# A nanobody against a HesB/IscA family protein

We start with a nanobody that rests its CDR3 loop along a strand of the target, a HesB/IscA family protein from the Rhizobium/Agrobacterium group. Every structure and binding outcome here is a computer prediction, not a measurement.

Target sequence: MTSILNITAAAAERIRELAVANDGKPLRLSVVKSGCSGNKYDMKFVDQADPADEKVSDNGTDILVDPHSLLMVFGMTIDWKEDRFGRQFTFDNPLEAGRCGCGESFHV

Starting nanobody: QVQLQESGGGLVQAGGSLRLSCAASGGTLSKYLMAWFRQAPGKAREFAAGISRSGSRTDYEDSVKGRFTISRDNAKNTMYLQMNSLKPEDTAVYYCAADRSILDVIPDSEGDIDYWGKGTQVTVSS

Predicted structure:
Amino acid sequence: MTSILNITAAAAERIRELAVANDGKPLRLSVVKSGCSGNKYDMKFVDQADPADEKVSDNGTDILVDPHSLLMVFGMTIDWKEDRFGRQFTFDNPLEAGRCGCGESFHV
Amino acid sequence: QVQLQESGGGLVQAGGSLRLSCAASGGTLSKYLMAWFRQAPGKAREFAAGISRSGSRTDYEDSVKGRFTISRDNAKNTMYLQMNSLKPEDTAVYYCAADRSILDVIPDSEGDIDYWGKGTQVTVSS
Repeated sequence: MTSILNITAAAAERIRELAVANDGKPLRLSVVKSGCSGNKYDMKFVDQADPADEKVSDNGTDILVDPHSLLMVFGMTIDWKEDRFGRQFTFDNPLEAGRCGCGESFHV
Repeated sequence: QVQLQESGGGLVQAGGSLRLSCAASGGTLSKYLMAWFRQAPGKAREFAAGISRSGSRTDYEDSVKGRFTISRDNAKNTMYLQMNSLKPEDTAVYYCAADRSILDVIPDSEGDIDYWGKGTQVTVSS
């Protein structure tokens, strides 16, 4: 079975914590256009799953993926990192060619 | 579920100033990344300004940089757009927008937005 993307144990644990705070709603990942002439990741809890969304399961958690974004995120790893500037999700995407100067958007 | 109401629009001469407000009810603005979008007649709705949950980070569309200032007062559950040095091309309906993304990325696309206000008209005469 081919995995669309990977979710580390740290990220999965953080997603489960946030799901409790968000009434158990499903978390949805998409890639949207950015004002930096590129793409950016978006993750938000949605009121209910869209039947067209792809479900990804890893490390005991599920997320939904926008089908229009699938080719842009295939093989990506979602991680949760803590550094001197805070705690944040990170996206290790082998398809990325670069990011804008602000670091918030990417192109392939 | 949050509801957004804009105010402060109107008619102003070129070079003038307006301050738009966006009040929230039914929810707490501090949970959301916020933005102002605008739609000129016959055009798509486009990003004008955005602000992080805490207010510490802002971003602006190039044509409004230096003239518009977005801010928020989470204690008053309100967001603002100060618009100075207004030009006729700033004429548009201005929309308050909220993004519930768990990522701390300023919402500069319509696809990011979960909740929209009803809009307020700003008309800049020459």

Residues are numbered sequentially along each chain, without an antibody numbering scheme. The nanobody's Ile102 and Leu103 lie against a hydrophobic patch around target Met43 and Phe89. Its Asp99, Asp108, Asp112 and Asp114 form salt bridges with target Lys40 or Lys44, while Arg57 in CDR2 pairs with target Glu104. Each round mutates the nanobody and compares the result with the working design, the best so far.

Round 1. With p.Asp112Glu, the modelled interaction gets much stronger. Like the aspartate, the glutamate forms a salt bridge with target Lys40, hydrogen-bonds through its backbone to Lys44, and sits near the like-charged Asp42. What it adds is packing against Val32, probably because the extra methylene extends its reach without sacrificing the charge. This becomes the working design.

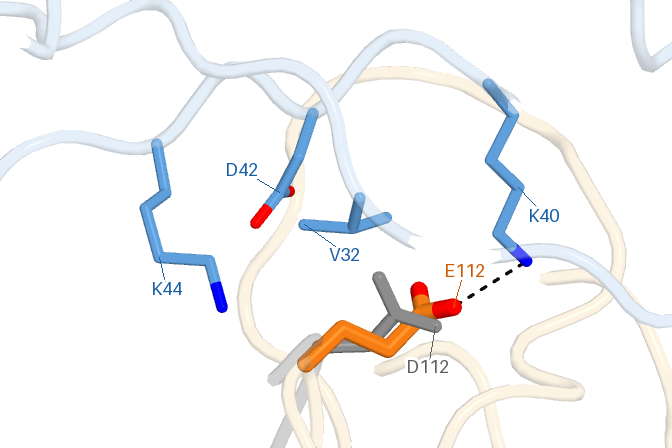
The site of p.Asp112Glu, with the old side chain in gray, the new one in orange, and target Val32, Lys40, Asp42 and Lys44 in blue. Throughout, dashed lines are the polar contacts of just the one model drawn; the text goes by what most predictions agree on, which may be fewer bonds.

Round 2. The mutation p.Ile102Asn leaves the modelled interaction far weaker. Isoleucine nestles among target Leu27, Met43, Phe45 and Phe89, with a backbone-to-backbone hydrogen bond to Met43. With asparagine, the complex has no reliable placement. A polar amide is presumably a poor match for such greasy surroundings, so Ile102 stays.

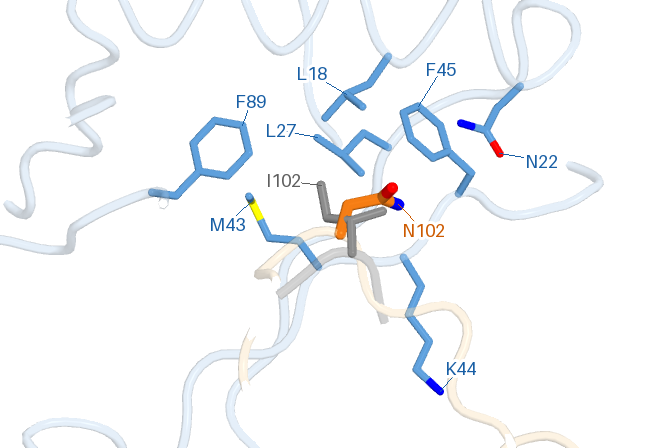
The site of p.Ile102Asn, with target residues including Leu27, Met43, Phe45 and Phe89.

Round 3. Next comes p.Lys31Arg, and the modelled interaction is essentially unchanged. Neither side chain makes lasting contact with the target from this CDR1 position, and the positive charge is conserved. We keep the lysine.

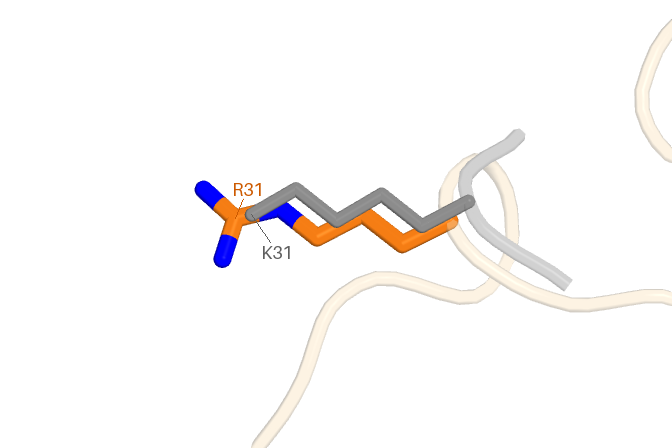
The site of p.Lys31Arg, with no target residue near enough to draw.

Round 4. Under p.Ser109Asp, the modelled interaction gets weaker. Serine hydrogen-bonds to the backbone of target Lys33, whereas aspartate merely rests against that residue, without a salt bridge. The lost hydrogen bond is the likely cost, and the serine remains.

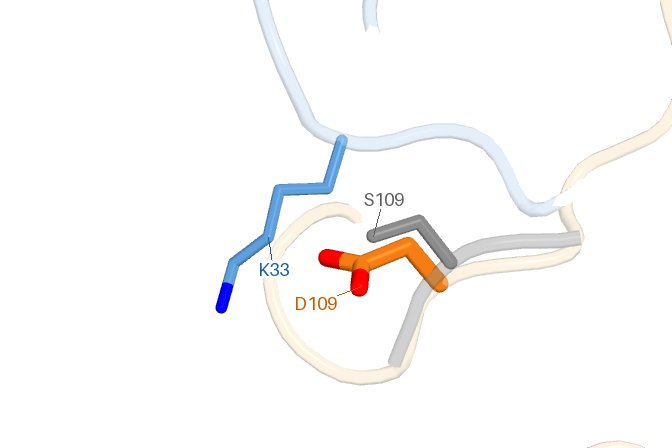
The site of p.Ser109Asp, beside target Lys33.

Round 5. We turn to p.Ile106His, which weakens the modelled interaction sharply. In the working design, Ile106 hydrogen-bonds through its backbone to target Lys40 and Glu104; the histidine variant cannot be positioned with confidence. Histidine has the same backbone groups, so these contacts don't explain the loss. Perhaps isoleucine helps hold the loop in shape, and we keep it.

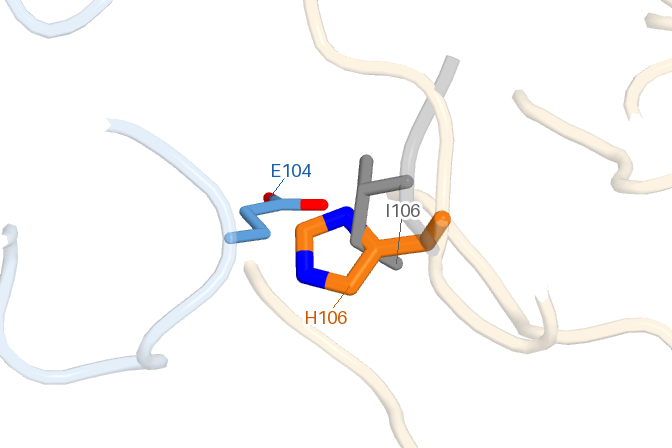
The site of p.Ile106His, near target Glu104.

Round 6. For p.Ser101Gly+p.Ile106Arg, the modelled interaction is much weaker. Ser101 hydrogen-bonds to target Asp42 and the backbone of Met43, and glycine has no hydroxyl to offer. Arginine, meanwhile, puts a long, charged side chain at position 106. No dependable pose emerges, and we cannot apportion the blame. Neither mutation is kept.

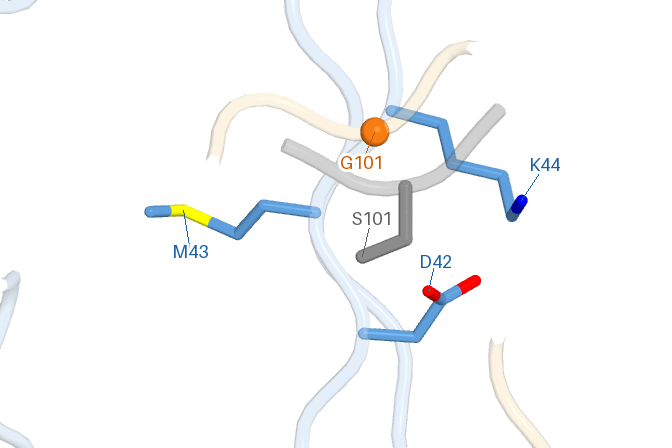
The site of p.Ser101Gly, with target Asp42, Met43 and Lys44.

Round 7. A large drop in the modelled interaction follows p.Asp114Tyr. The aspartate lies against target Lys44 and forms a salt bridge with it, which a neutral ring cannot do. The variant's pose is uncertain, but losing that charge pair is a plausible cause. Asp114 stays.

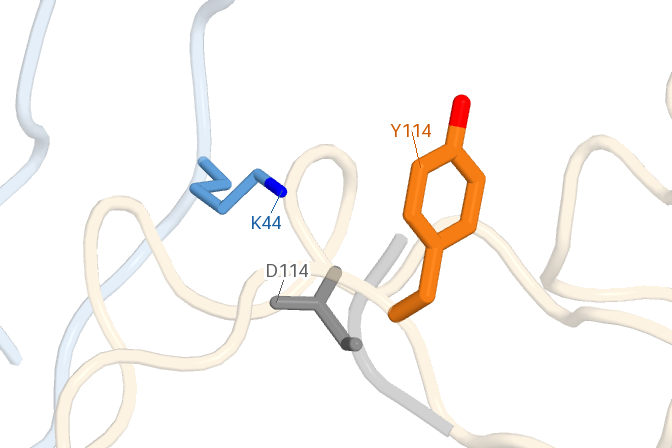
The p.Asp114Tyr variant laid onto the earlier design's pose, beside target Lys44.

Round 8. With p.Glu112Trp, the modelled interaction becomes far weaker. Tryptophan spreads across target Val32, Lys40, Tyr41 and Asp42 and preserves the backbone hydrogen bond to Lys44, but glutamate's salt bridge to Lys40 is gone. Broader packing apparently cannot replace the charge, so we retain Glu112.

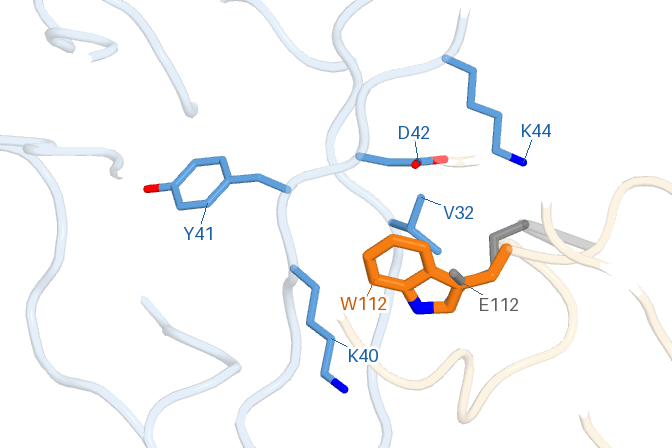
The site of p.Glu112Trp, with target Val32, Lys40, Tyr41, Asp42 and Lys44.

Round 9. Now p.Ile102Leu, and the modelled interaction weakens. Leucine still meets target Leu27, Met43 and Phe45 and keeps the backbone bond, but it no longer reaches Phe89. Elsewhere, the nanobody's Val105 picks up contact with target Lys40. Since leucine and isoleucine are isomers, the position of the branch seems to matter. Isoleucine remains.

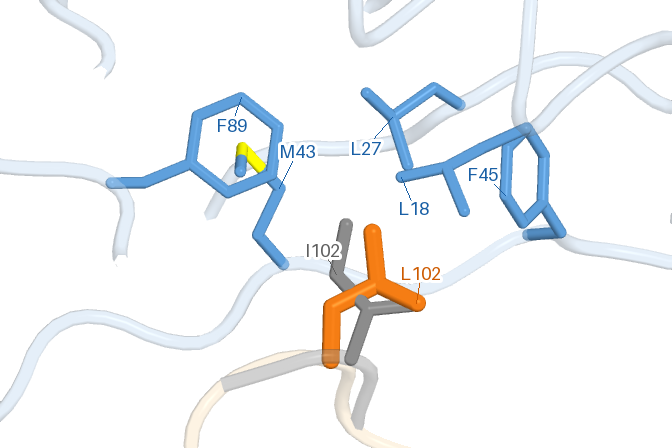
The site of p.Ile102Leu, with target Leu18, Leu27, Met43, Phe45 and Phe89.

Round 10. The mutation p.Ile102Phe makes the modelled interaction much weaker. In place of isoleucine's fit around target Met43, we get no trustworthy arrangement of the complex. The ring may be too bulky. Taken with asparagine and leucine, this suggests that the site selects for shape as well as hydrophobicity, and Ile102 stays.

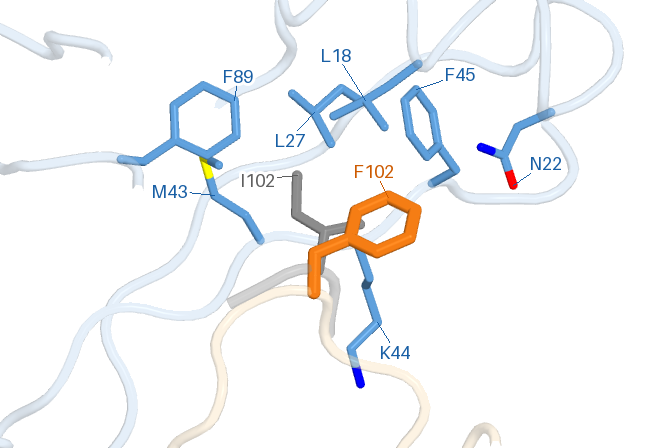
The site of p.Ile102Phe, with target residues including Leu27, Met43, Phe45 and Phe89.

Round 11. Under p.Ile106Phe+p.Glu112Asp, the modelled interaction falls off steeply. The pose is too uncertain to say what becomes of the bonds to target Lys40, Lys44 and Glu104. Aspartate at 112 undoes the gain of round 1, so we cannot isolate the effect of the ring at 106. Both mutations are discarded.

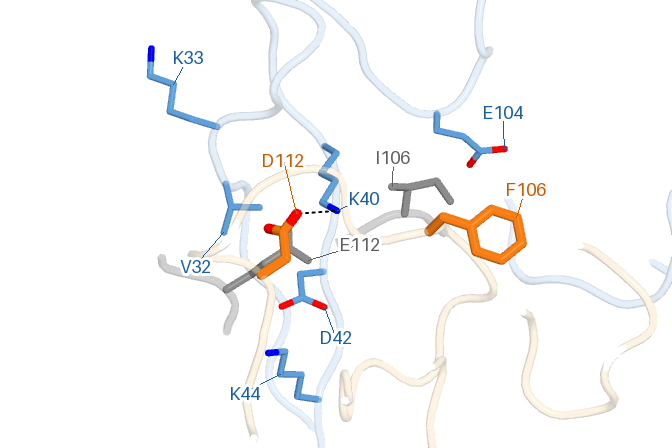
The sites of p.Ile106Phe+p.Glu112Asp, with target residues including Val32, Lys40, Lys44 and Glu104.

Round 12. The pair p.Arg100Tyr+p.Asp114Arg gives a far weaker modelled interaction. Arg100 only brushes the target in the working design, while tyrosine hydrogen-bonds to target Asn22. Arginine at 114 gives up the salt bridge and just grazes target Lys44 and Phe45. The nanobody's Ile102 gains contact with target Leu18, and its Glu112 loses Val32. Charge reversal beside Lys44 is a reasonable suspect, consistent with round 7, though it is not tested alone. We keep neither.

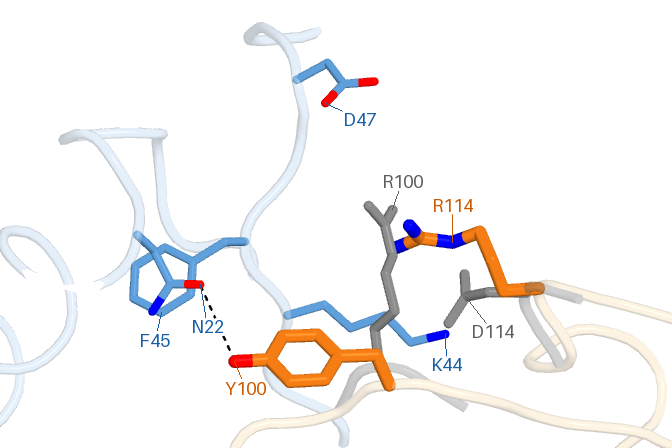
The sites of p.Arg100Tyr+p.Asp114Arg, with target Asn22, Lys44, Phe45 and Asp47.

Round 13. With p.Val105Gly+p.Gly111Glu, the modelled interaction gets stronger. Valine at 105 lies against target Glu104, which glycine scarcely reaches. Position 111, previously without steady contact, now packs its glutamate against target Val32, taking over from Glu112. The gain could come from that packing, from extra backbone freedom at 105, or from both. The pair joins Glu112 in the working design.

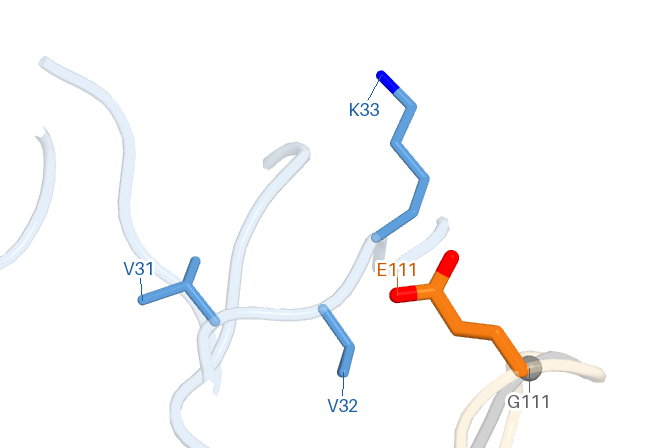
The site of p.Gly111Glu, with target Val31, Val32 and Lys33.

Round 14. The modelled interaction holds about level with p.Thr28Ser. Neither residue engages the target steadily from this CDR1 position. The backbone bond from the nanobody's Ile106 to target Glu104 drops out, with no evident cost. Threonine stays.

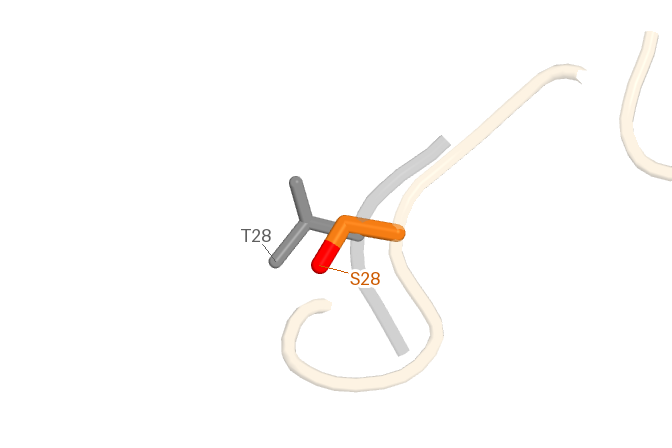
The site of p.Thr28Ser, with no target residue within drawing range.

Round 15. For p.Lys31Arg+p.Arg53Lys, the modelled interaction again shows little change. Arginine at 31 now hydrogen-bonds to target Asn22, which lysine does not, while position 53 in CDR2 has no lasting contact either way. A new peripheral bond evidently need not help, and the working design stands.

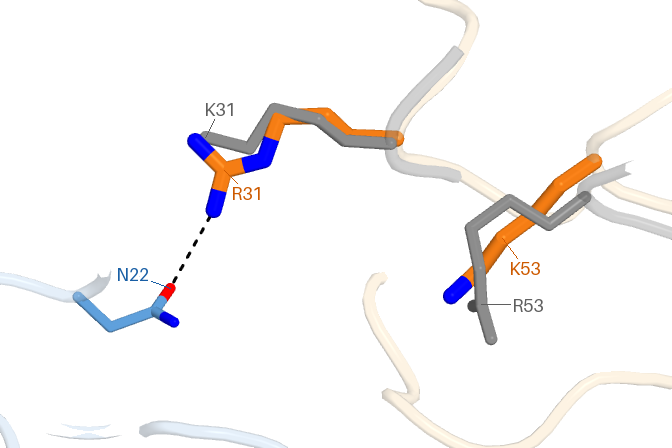
The sites of p.Lys31Arg+p.Arg53Lys, with target Asn22.

Round 16. With p.Gly105Tyr+p.Ser109Lys, the modelled interaction weakens greatly. Tyrosine, unlike glycine, presses against target Lys40, Asp42 and Glu104 and hydrogen-bonds to Asp42. Lysine at 109 trades serine's bond to the target's Lys33 backbone for contact with Ser34. The nanobody's Ser101 gains packing on target Lys44, but its Asp108 loses a hydrogen bond to Ser34 and its Glu111 leaves Val32. Either mutation could be displacing the loop, and neither is kept.

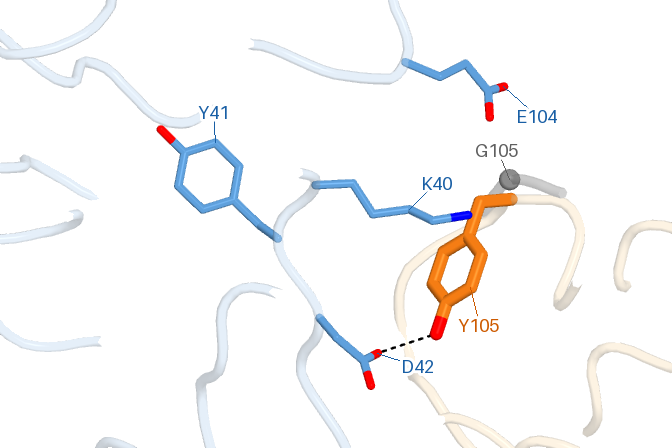
The site of p.Gly105Tyr, with target Lys40, Tyr41, Asp42 and Glu104.

Round 17. The mutations p.Ser101Thr+p.Leu103Phe leave the modelled interaction much weaker. Threonine preserves serine's hydrogen bonds to target Asp42 and Met43. Phenylalanine keeps leucine's contacts with Asp42, Met43, Phe89 and Phe91 but loses Tyr41. The nanobody's Arg100 gains contact with target Val46, while its Arg57 salt bridge and Ile106 backbone bonds disappear. Added bulk at either position may shift the loop, so both are dropped.

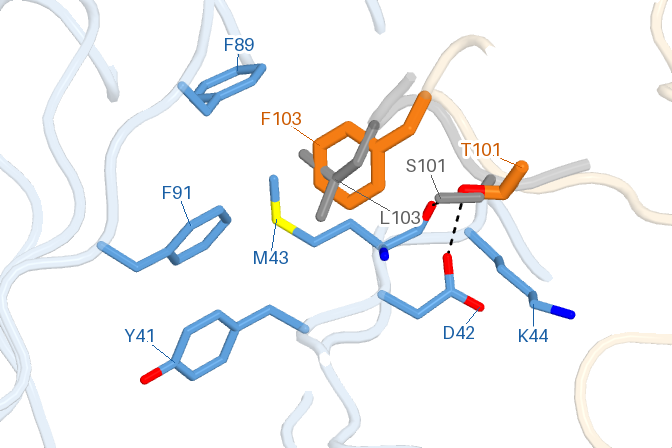
The sites of p.Ser101Thr+p.Leu103Phe, with target residues including Tyr41, Asp42, Met43, Phe89 and Phe91.

The best design overall comes from round 13 and carries p.Val105Gly+p.Gly111Glu+p.Asp112Glu. Its modelled interaction is much stronger than at the start, though the predicted interface is only moderately certain.

Final nanobody: QVQLQESGGGLVQAGGSLRLSCAASGGTLSKYLMAWFRQAPGKAREFAAGISRSGSRTDYEDSVKGRFTISRDNAKNTMYLQMNSLKPEDTAVYYCAADRSILDGIPDSEEEIDYWGKGTQVTVSS

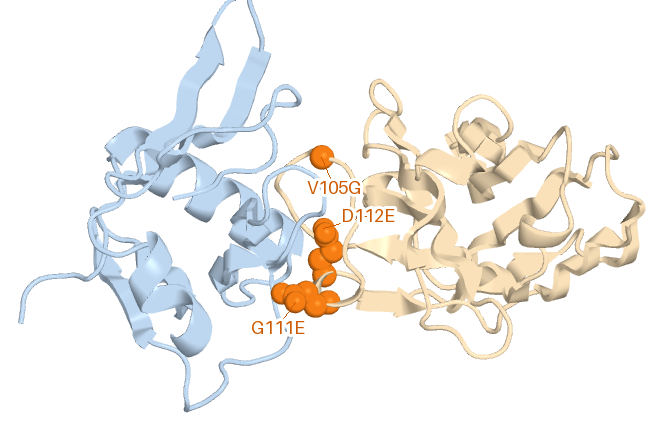
The final complex, with the target in pale blue, the nanobody in pale orange, and side chains that differ from the start as orange spheres.

So what does this target want? The predictions favor a CDR3 that sets Ile102 and Leu103 into the hydrophobic patch around target Met43 and Phe89, with isoleucine preferred to every alternative tried at 102. Around that core they favor acidic side chains: Asp108 and Glu112 facing target Lys40, and Asp99 and Asp114 facing Lys44, although positions 99 and 108 are never varied. Serines at 101 and 109 supply hydrogen bonds, Ile106 bonds through its backbone, and Gly105 with Glu111 helps as a pair.

The predictions argue against polar or bulky residues at 102, replacing Ile106, and giving up the charge at 112 or 114. Every variant that adds an aromatic ring to CDR3 fares much worse, even when it makes new contacts, while the conservative swaps in CDR1 and CDR2 make little difference.